Researcher: A phenylalanine on a strand, near a loop carrying a tyrosine, marks this site on the phage head closure protein from Carnobacterium.

The target sequence is: MKPRAYEPLNDGLLEYGTIKTVRDANNKIDKTADPFNKVGELFFNFINTRQGDYEQYGGKTQIVDEKVKTYFDNGVQKSHKVRIEGVEYDITAVDPDANRIFMYWYLTKVGEAQYV

The starting minibinder is: GPPPFRPDRRVFRAMQDLVFEIVEEAGDDDPRLLPFLISAVVSRLGEAVPTSEEELMAQVEEVAREKLPEFQAERARRARQ

How do they meet?

Modeller: Two binder helices lie against target Phe43, and the first also follows the target loop from Tyr6 to Asn10. All structures and binding effects here are computed, and would need experiments to confirm them.

Researcher: The first step is D17I. What does it do?

Modeller: Binder Asp17, in the first helix, hydrogen-bonds to target Tyr6. Predicted affinity decreases sharply. No reliable pose emerges, perhaps because an isoleucine side chain cannot form hydrogen bonds.

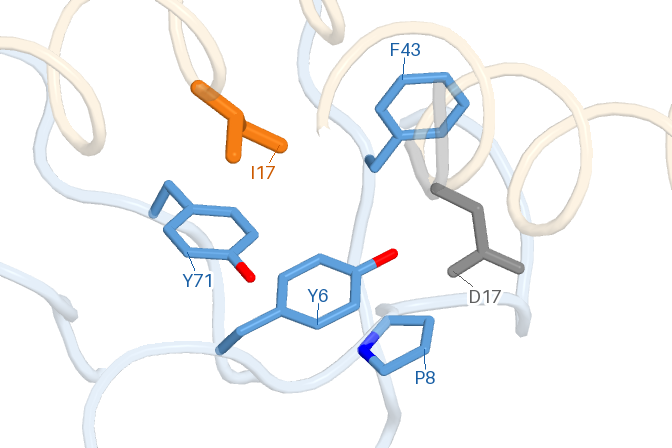
D17I near target Tyr6 and Pro8, with the old side chain gray, the new one orange and target residues blue. In every panel, a dashed line is a polar contact in that particular model; the text counts only contacts that most of the models share.

Researcher: What about Q16R+F20I, on the same helix?

Modeller: Binder Gln16 hydrogen-bonds to target Tyr6 and the Leu9 backbone and touches Pro8 and Phe43, while binder Phe20 rests on Tyr6. The pair is predicted to impair binding severely. The binder's placement becomes uncertain; arginine may fit the loop poorly, but either change could be responsible.

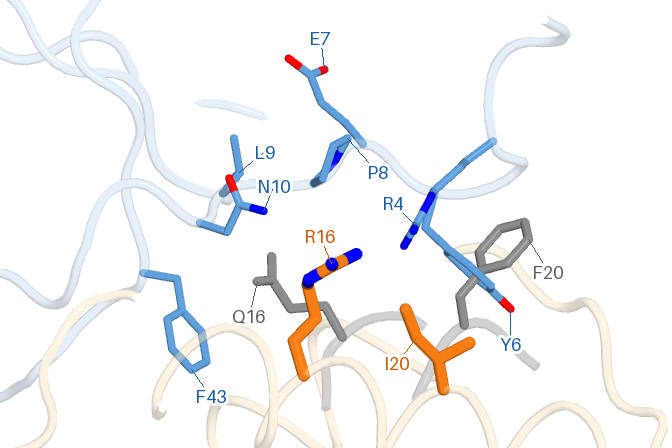
Q16R+F20I beside target Tyr6, Pro8, Leu9 and Phe43.

Researcher: And F12H+D29L?

Modeller: Binder Phe12, in the first helix, covers target Gly12, Leu13 and Phe43; binder Asp29, in a loop, has no lasting contact. There is a large decrease in predicted affinity, with no dependable pose. Histidine may be too polar for that patch, though its effect is not isolated.

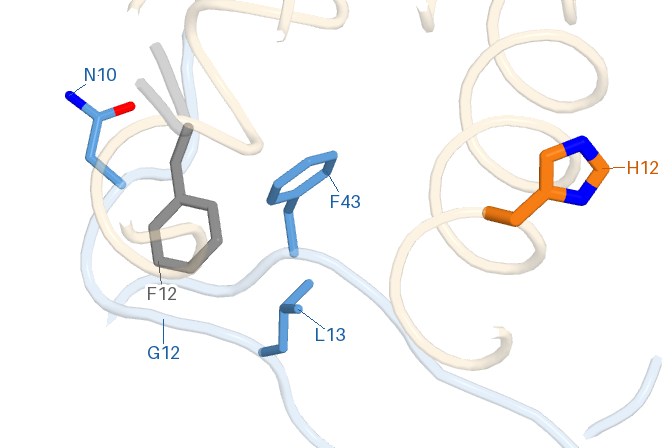
F12H beside target Gly12, Leu13 and Phe43.

Researcher: How does P35L+V42F fare in the second helix?

Modeller: Binder Pro35 touches target Tyr71 and Ile101, and binder Val42 meets target Leu13, Glu41 and Phe43. Predicted affinity decreases steeply. No convincing complex forms, possibly because one or both larger side chains crowd the interface.

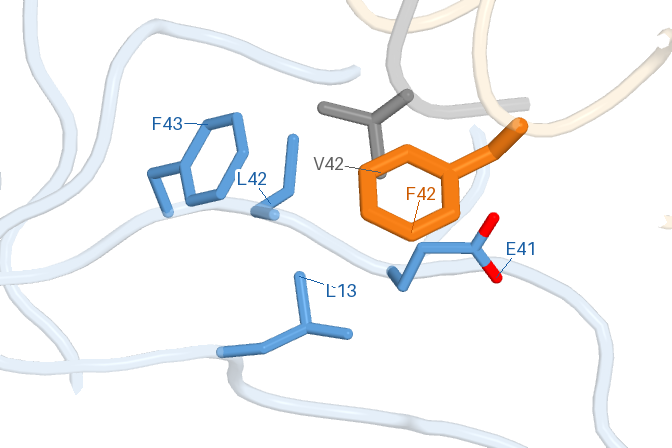
V42F among target Leu13, Glu41, Leu42 and Phe43.

Researcher: What happens with I38Y?

Modeller: Binder Ile38, also in the second helix, lies against target Phe43 and Tyr71. Predicted affinity increases, making this the best design so far. Tyrosine keeps both partners and may suit their aromatic rings, although binder Arg9 loses its packing against target Asp11.

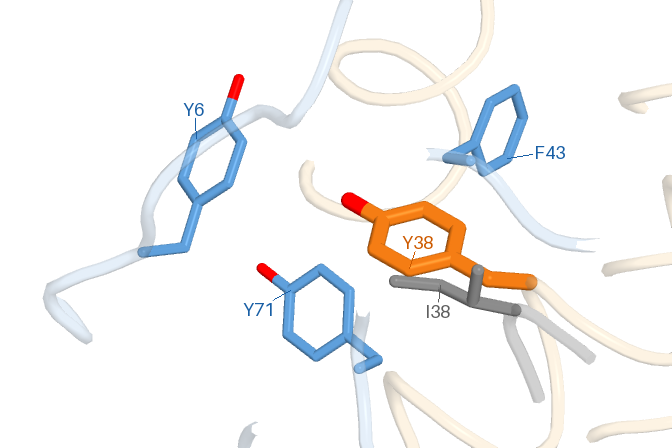
I38Y beside target Tyr6, Phe43 and Tyr71.

Researcher: And adding V42A to that?

Modeller: Binder Val42 sits against target Leu13, Glu41 and Phe43. Shortening it is predicted to impair binding, so valine stays. Alanine touches target Glu41, Leu42 and Phe43, and binder Val41 reaches Phe43, but the lost Leu13 contact may outweigh these gains here.

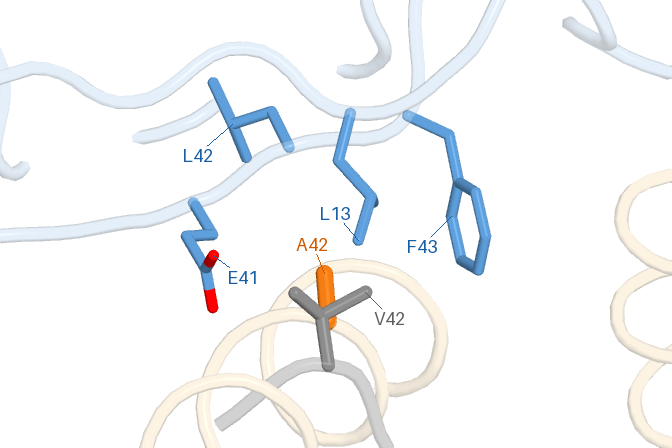
V42A near target Leu13, Glu41, Leu42 and Phe43.

Researcher: What about Y38I+V42A?

Modeller: Binder Tyr38 contacts target Phe43 and Tyr71, and binder Val42 still meets target Leu13, Glu41 and Phe43. Together the changes are predicted to improve binding, so the best design so far is now the start plus V42A. Ile38 keeps both aromatic partners, Ala42 touches target Leu42 and Phe43, and binder Val23 and Leu34 reach target Arg4. Alanine is thus favored with Ile38 but not Tyr38, perhaps because the smaller pair lets the helices settle differently.

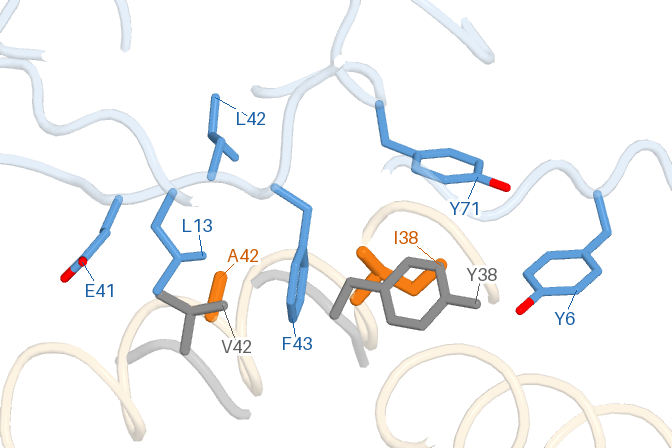
Y38I+V42A with target Leu13, Leu42, Phe43 and Tyr71.

Researcher: What does Q16V+E24D do from there?

Modeller: Binder Gln16 hydrogen-bonds to target Tyr6, Leu9 and Asn10, and binder Glu24 forms a salt bridge with target Arg4. Predicted affinity decreases. Asp24 keeps the bridge, but Val16 touches only Tyr6, the binder shifts, and its Arg9 loses a salt bridge to target Asp11. Losing glutamine's hydrogen bonds is a plausible cause, though the changes are not separated.

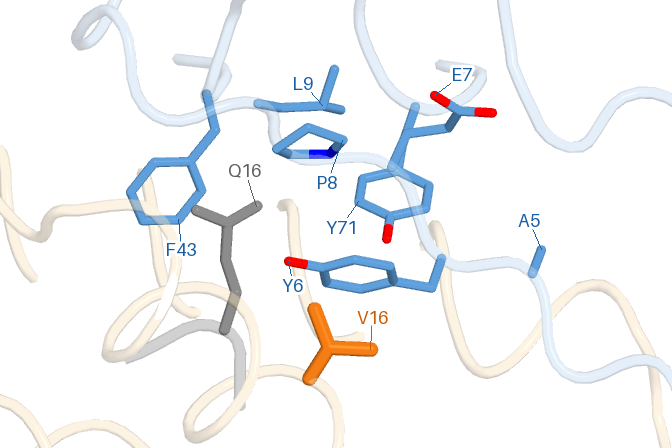
Q16V beside target Tyr6, Pro8, Leu9 and Phe43.

Researcher: How about I38R?

Modeller: Binder Ile38 rests on target Phe43 and Tyr71. Arginine is predicted to impair binding greatly. No trustworthy pose remains, probably because burying a charge among those rings is costly.

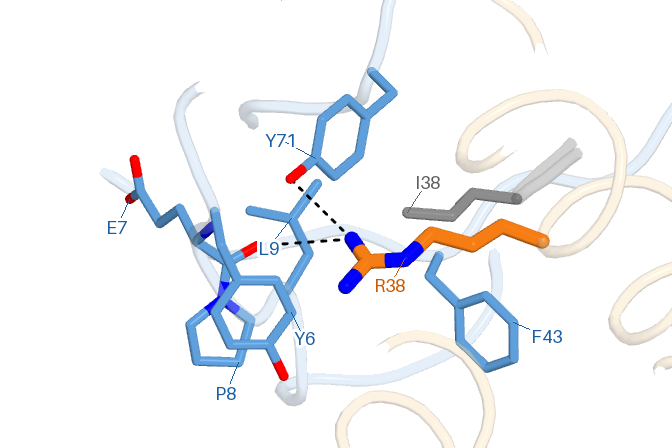
I38R near target Tyr6, Phe43 and Tyr71.

Researcher: And F12T?

Modeller: Binder Phe12 spans target Asn10, Gly12, Leu13 and Phe43. Predicted affinity decreases sharply. The binding geometry is unresolved, but threonine is likely too small and polar to cover this surface.

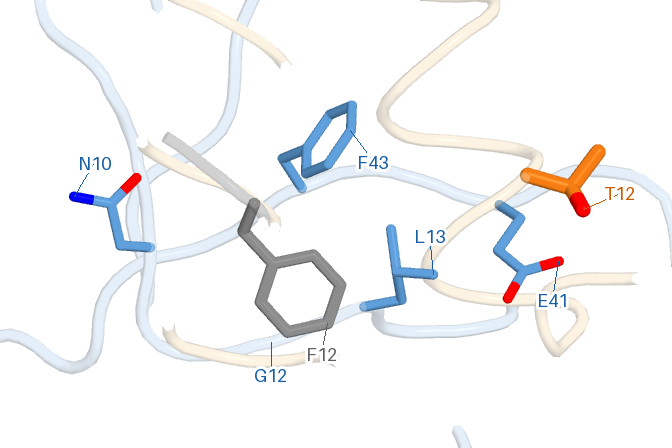
F12T beside target Asn10, Gly12, Leu13 and Phe43.

Researcher: What follows from E24Q+I38Y?

Modeller: Binder Glu24 pairs with target Arg4, and binder Ile38 with target Phe43 and Tyr71. The result is a large decrease in predicted affinity. Tyr38 adds a contact with target Tyr6, but Gln24 has no stable partner, and binder Phe20, Val23 and Asp28 let go of Arg4. Both the lost charge and the previously unfavorable combination of Tyr38 with Ala42 may contribute.

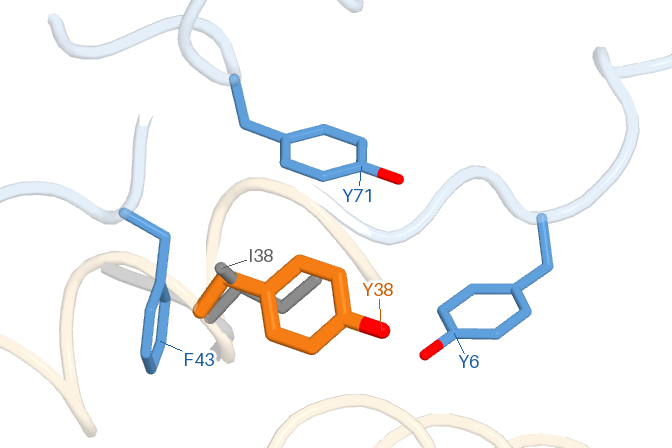
I38Y among target Tyr6, Phe43 and Tyr71.

Researcher: What does Q16Y do?

Modeller: Binder Gln16 hydrogen-bonds along the target loop and touches target Phe43. This change is predicted to impair binding severely, leaving no credible pose. A bulky ring probably cannot reproduce the fit and hydrogen bonding of the amide.

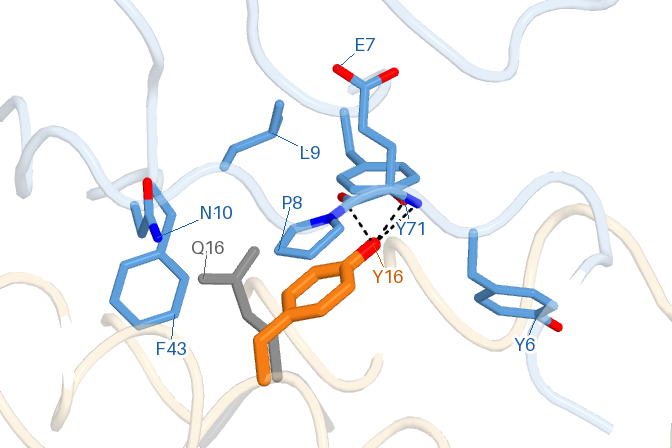
Q16Y near target Tyr6, Leu9, Asn10 and Phe43.

Researcher: And D28M+A42I?

Modeller: Binder Asp28, in a loop, has a backbone hydrogen bond with target Arg4; binder Ala42 meets target Leu42 and Phe43. Predicted affinity decreases greatly. Met28 only grazes target Tyr6, Ile42 touches target Glu41 and Phe43, and binder Gln16 loses its hold on Tyr6. Extra bulk at 42 may disturb the fit, but the loop change could matter too.

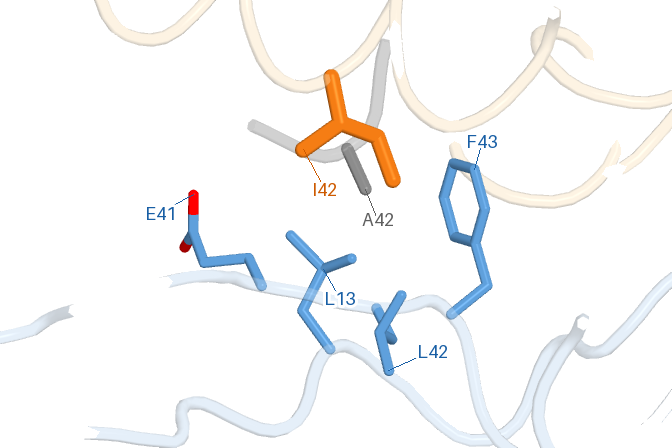
A42I beside target Glu41, Leu42 and Phe43.

Researcher: What about L45K?

Modeller: Binder Leu45, in the loop after the second helix, touches target Leu13. Predicted affinity increases, and the change is carried forward. Lys45 hydrogen-bonds to the backbone of target Val39, while binder Gly46 loses backbone hydrogen bonds with target Lys38 and Glu41. Lysine may suit this polar edge, though the contacts alone do not explain the net gain.

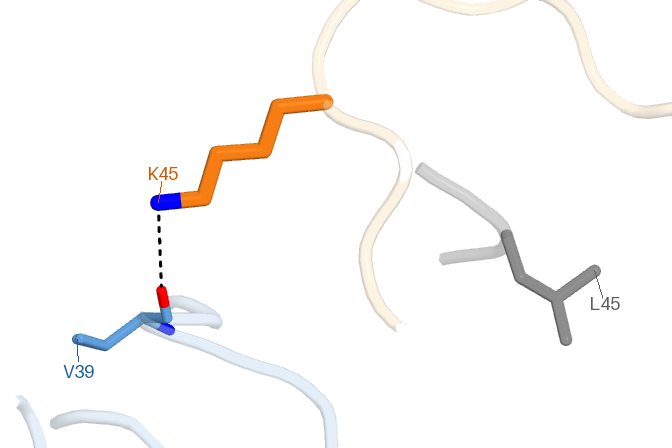
L45K with target Val39.

Researcher: How does F20L+S43D compare?

Modeller: Binder Phe20 lies against target Arg4 and Tyr6, and binder Ser43 just brushes target Glu41. Predicted affinity is essentially unchanged, so neither change is kept. Leu20 retains only Tyr6, and Asp43 forms a salt bridge with target Lys38 but sits near the like-charged Glu41. Binder Glu24 also loses its bridge to Arg4, so gains and losses may cancel.

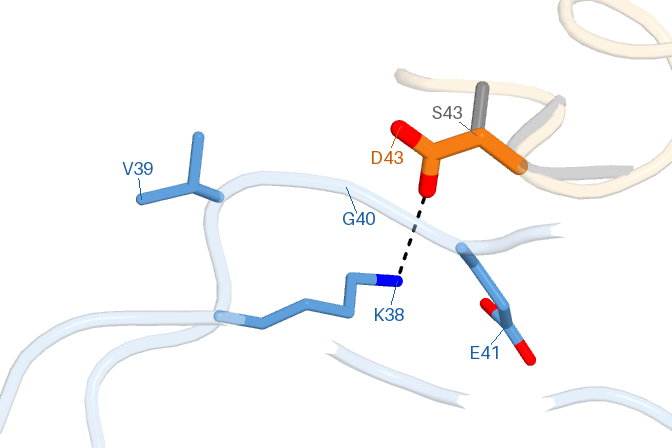
S43D near target Lys38 and Glu41.

Researcher: And F12W?

Modeller: Binder Phe12 covers target Asn10, Gly12, Leu13 and Phe43. Predicted affinity stays about level, and phenylalanine is retained. Tryptophan trades Leu13 for target Asp11, suggesting that either large aromatic ring can cover this patch.

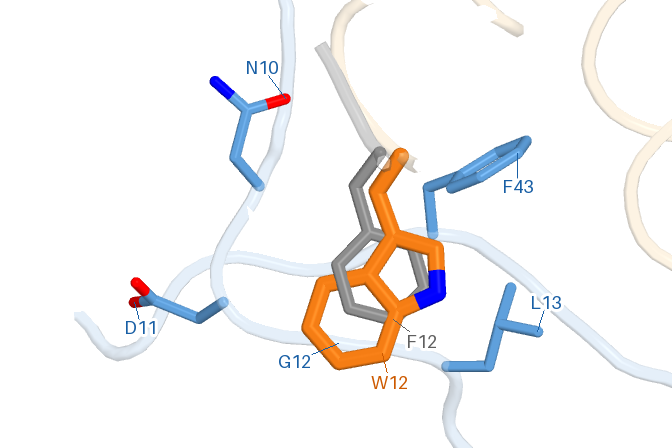
F12W beside target Asn10, Asp11, Gly12, Leu13 and Phe43.

Researcher: Which design is best overall?

Modeller: The start with V42A+L45K, whose predicted affinity is much higher and whose interface is modelled with confidence.

Its sequence is: GPPPFRPDRRVFRAMQDLVFEIVEEAGDDDPRLLPFLISAVASRKGEAVPTSEEELMAQVEEVAREKLPEFQAERARRARQ

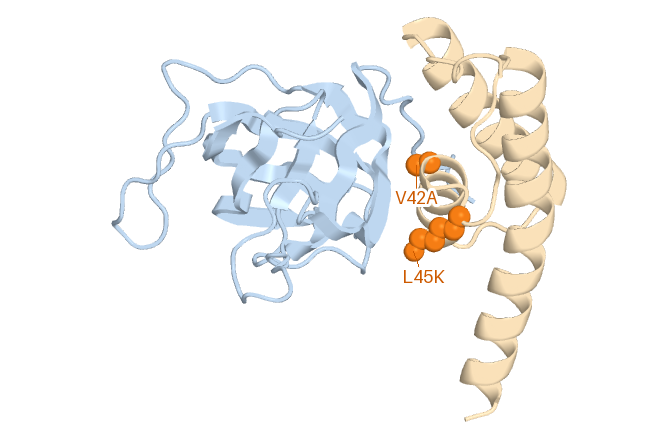
The whole final complex, with the target pale blue, the binder pale orange and the V42A+L45K side chains as orange spheres.

Researcher: What does this target want from a binder?

Modeller: The predictions favor nonpolar cover over target Phe43 and Tyr71, with hydrogen bonds along the neighboring loop. On the binder's first helix, that means a large aromatic at 12, glutamine at 16 and aspartate at 17, with an acid at 24 probably helping to hold target Arg4. Further along, they favor isoleucine at 38 paired with alanine at 42, and lysine at 45 reaching the target backbone.

They disfavor a small polar residue at binder position 12, replacing the hydrogen-bonding side chains at 16 or 17, and arginine at 38. Positions 38 and 42 are best chosen together: tyrosine at 38 and alanine at 42 are each predicted to improve binding alone, yet combined they fall below either.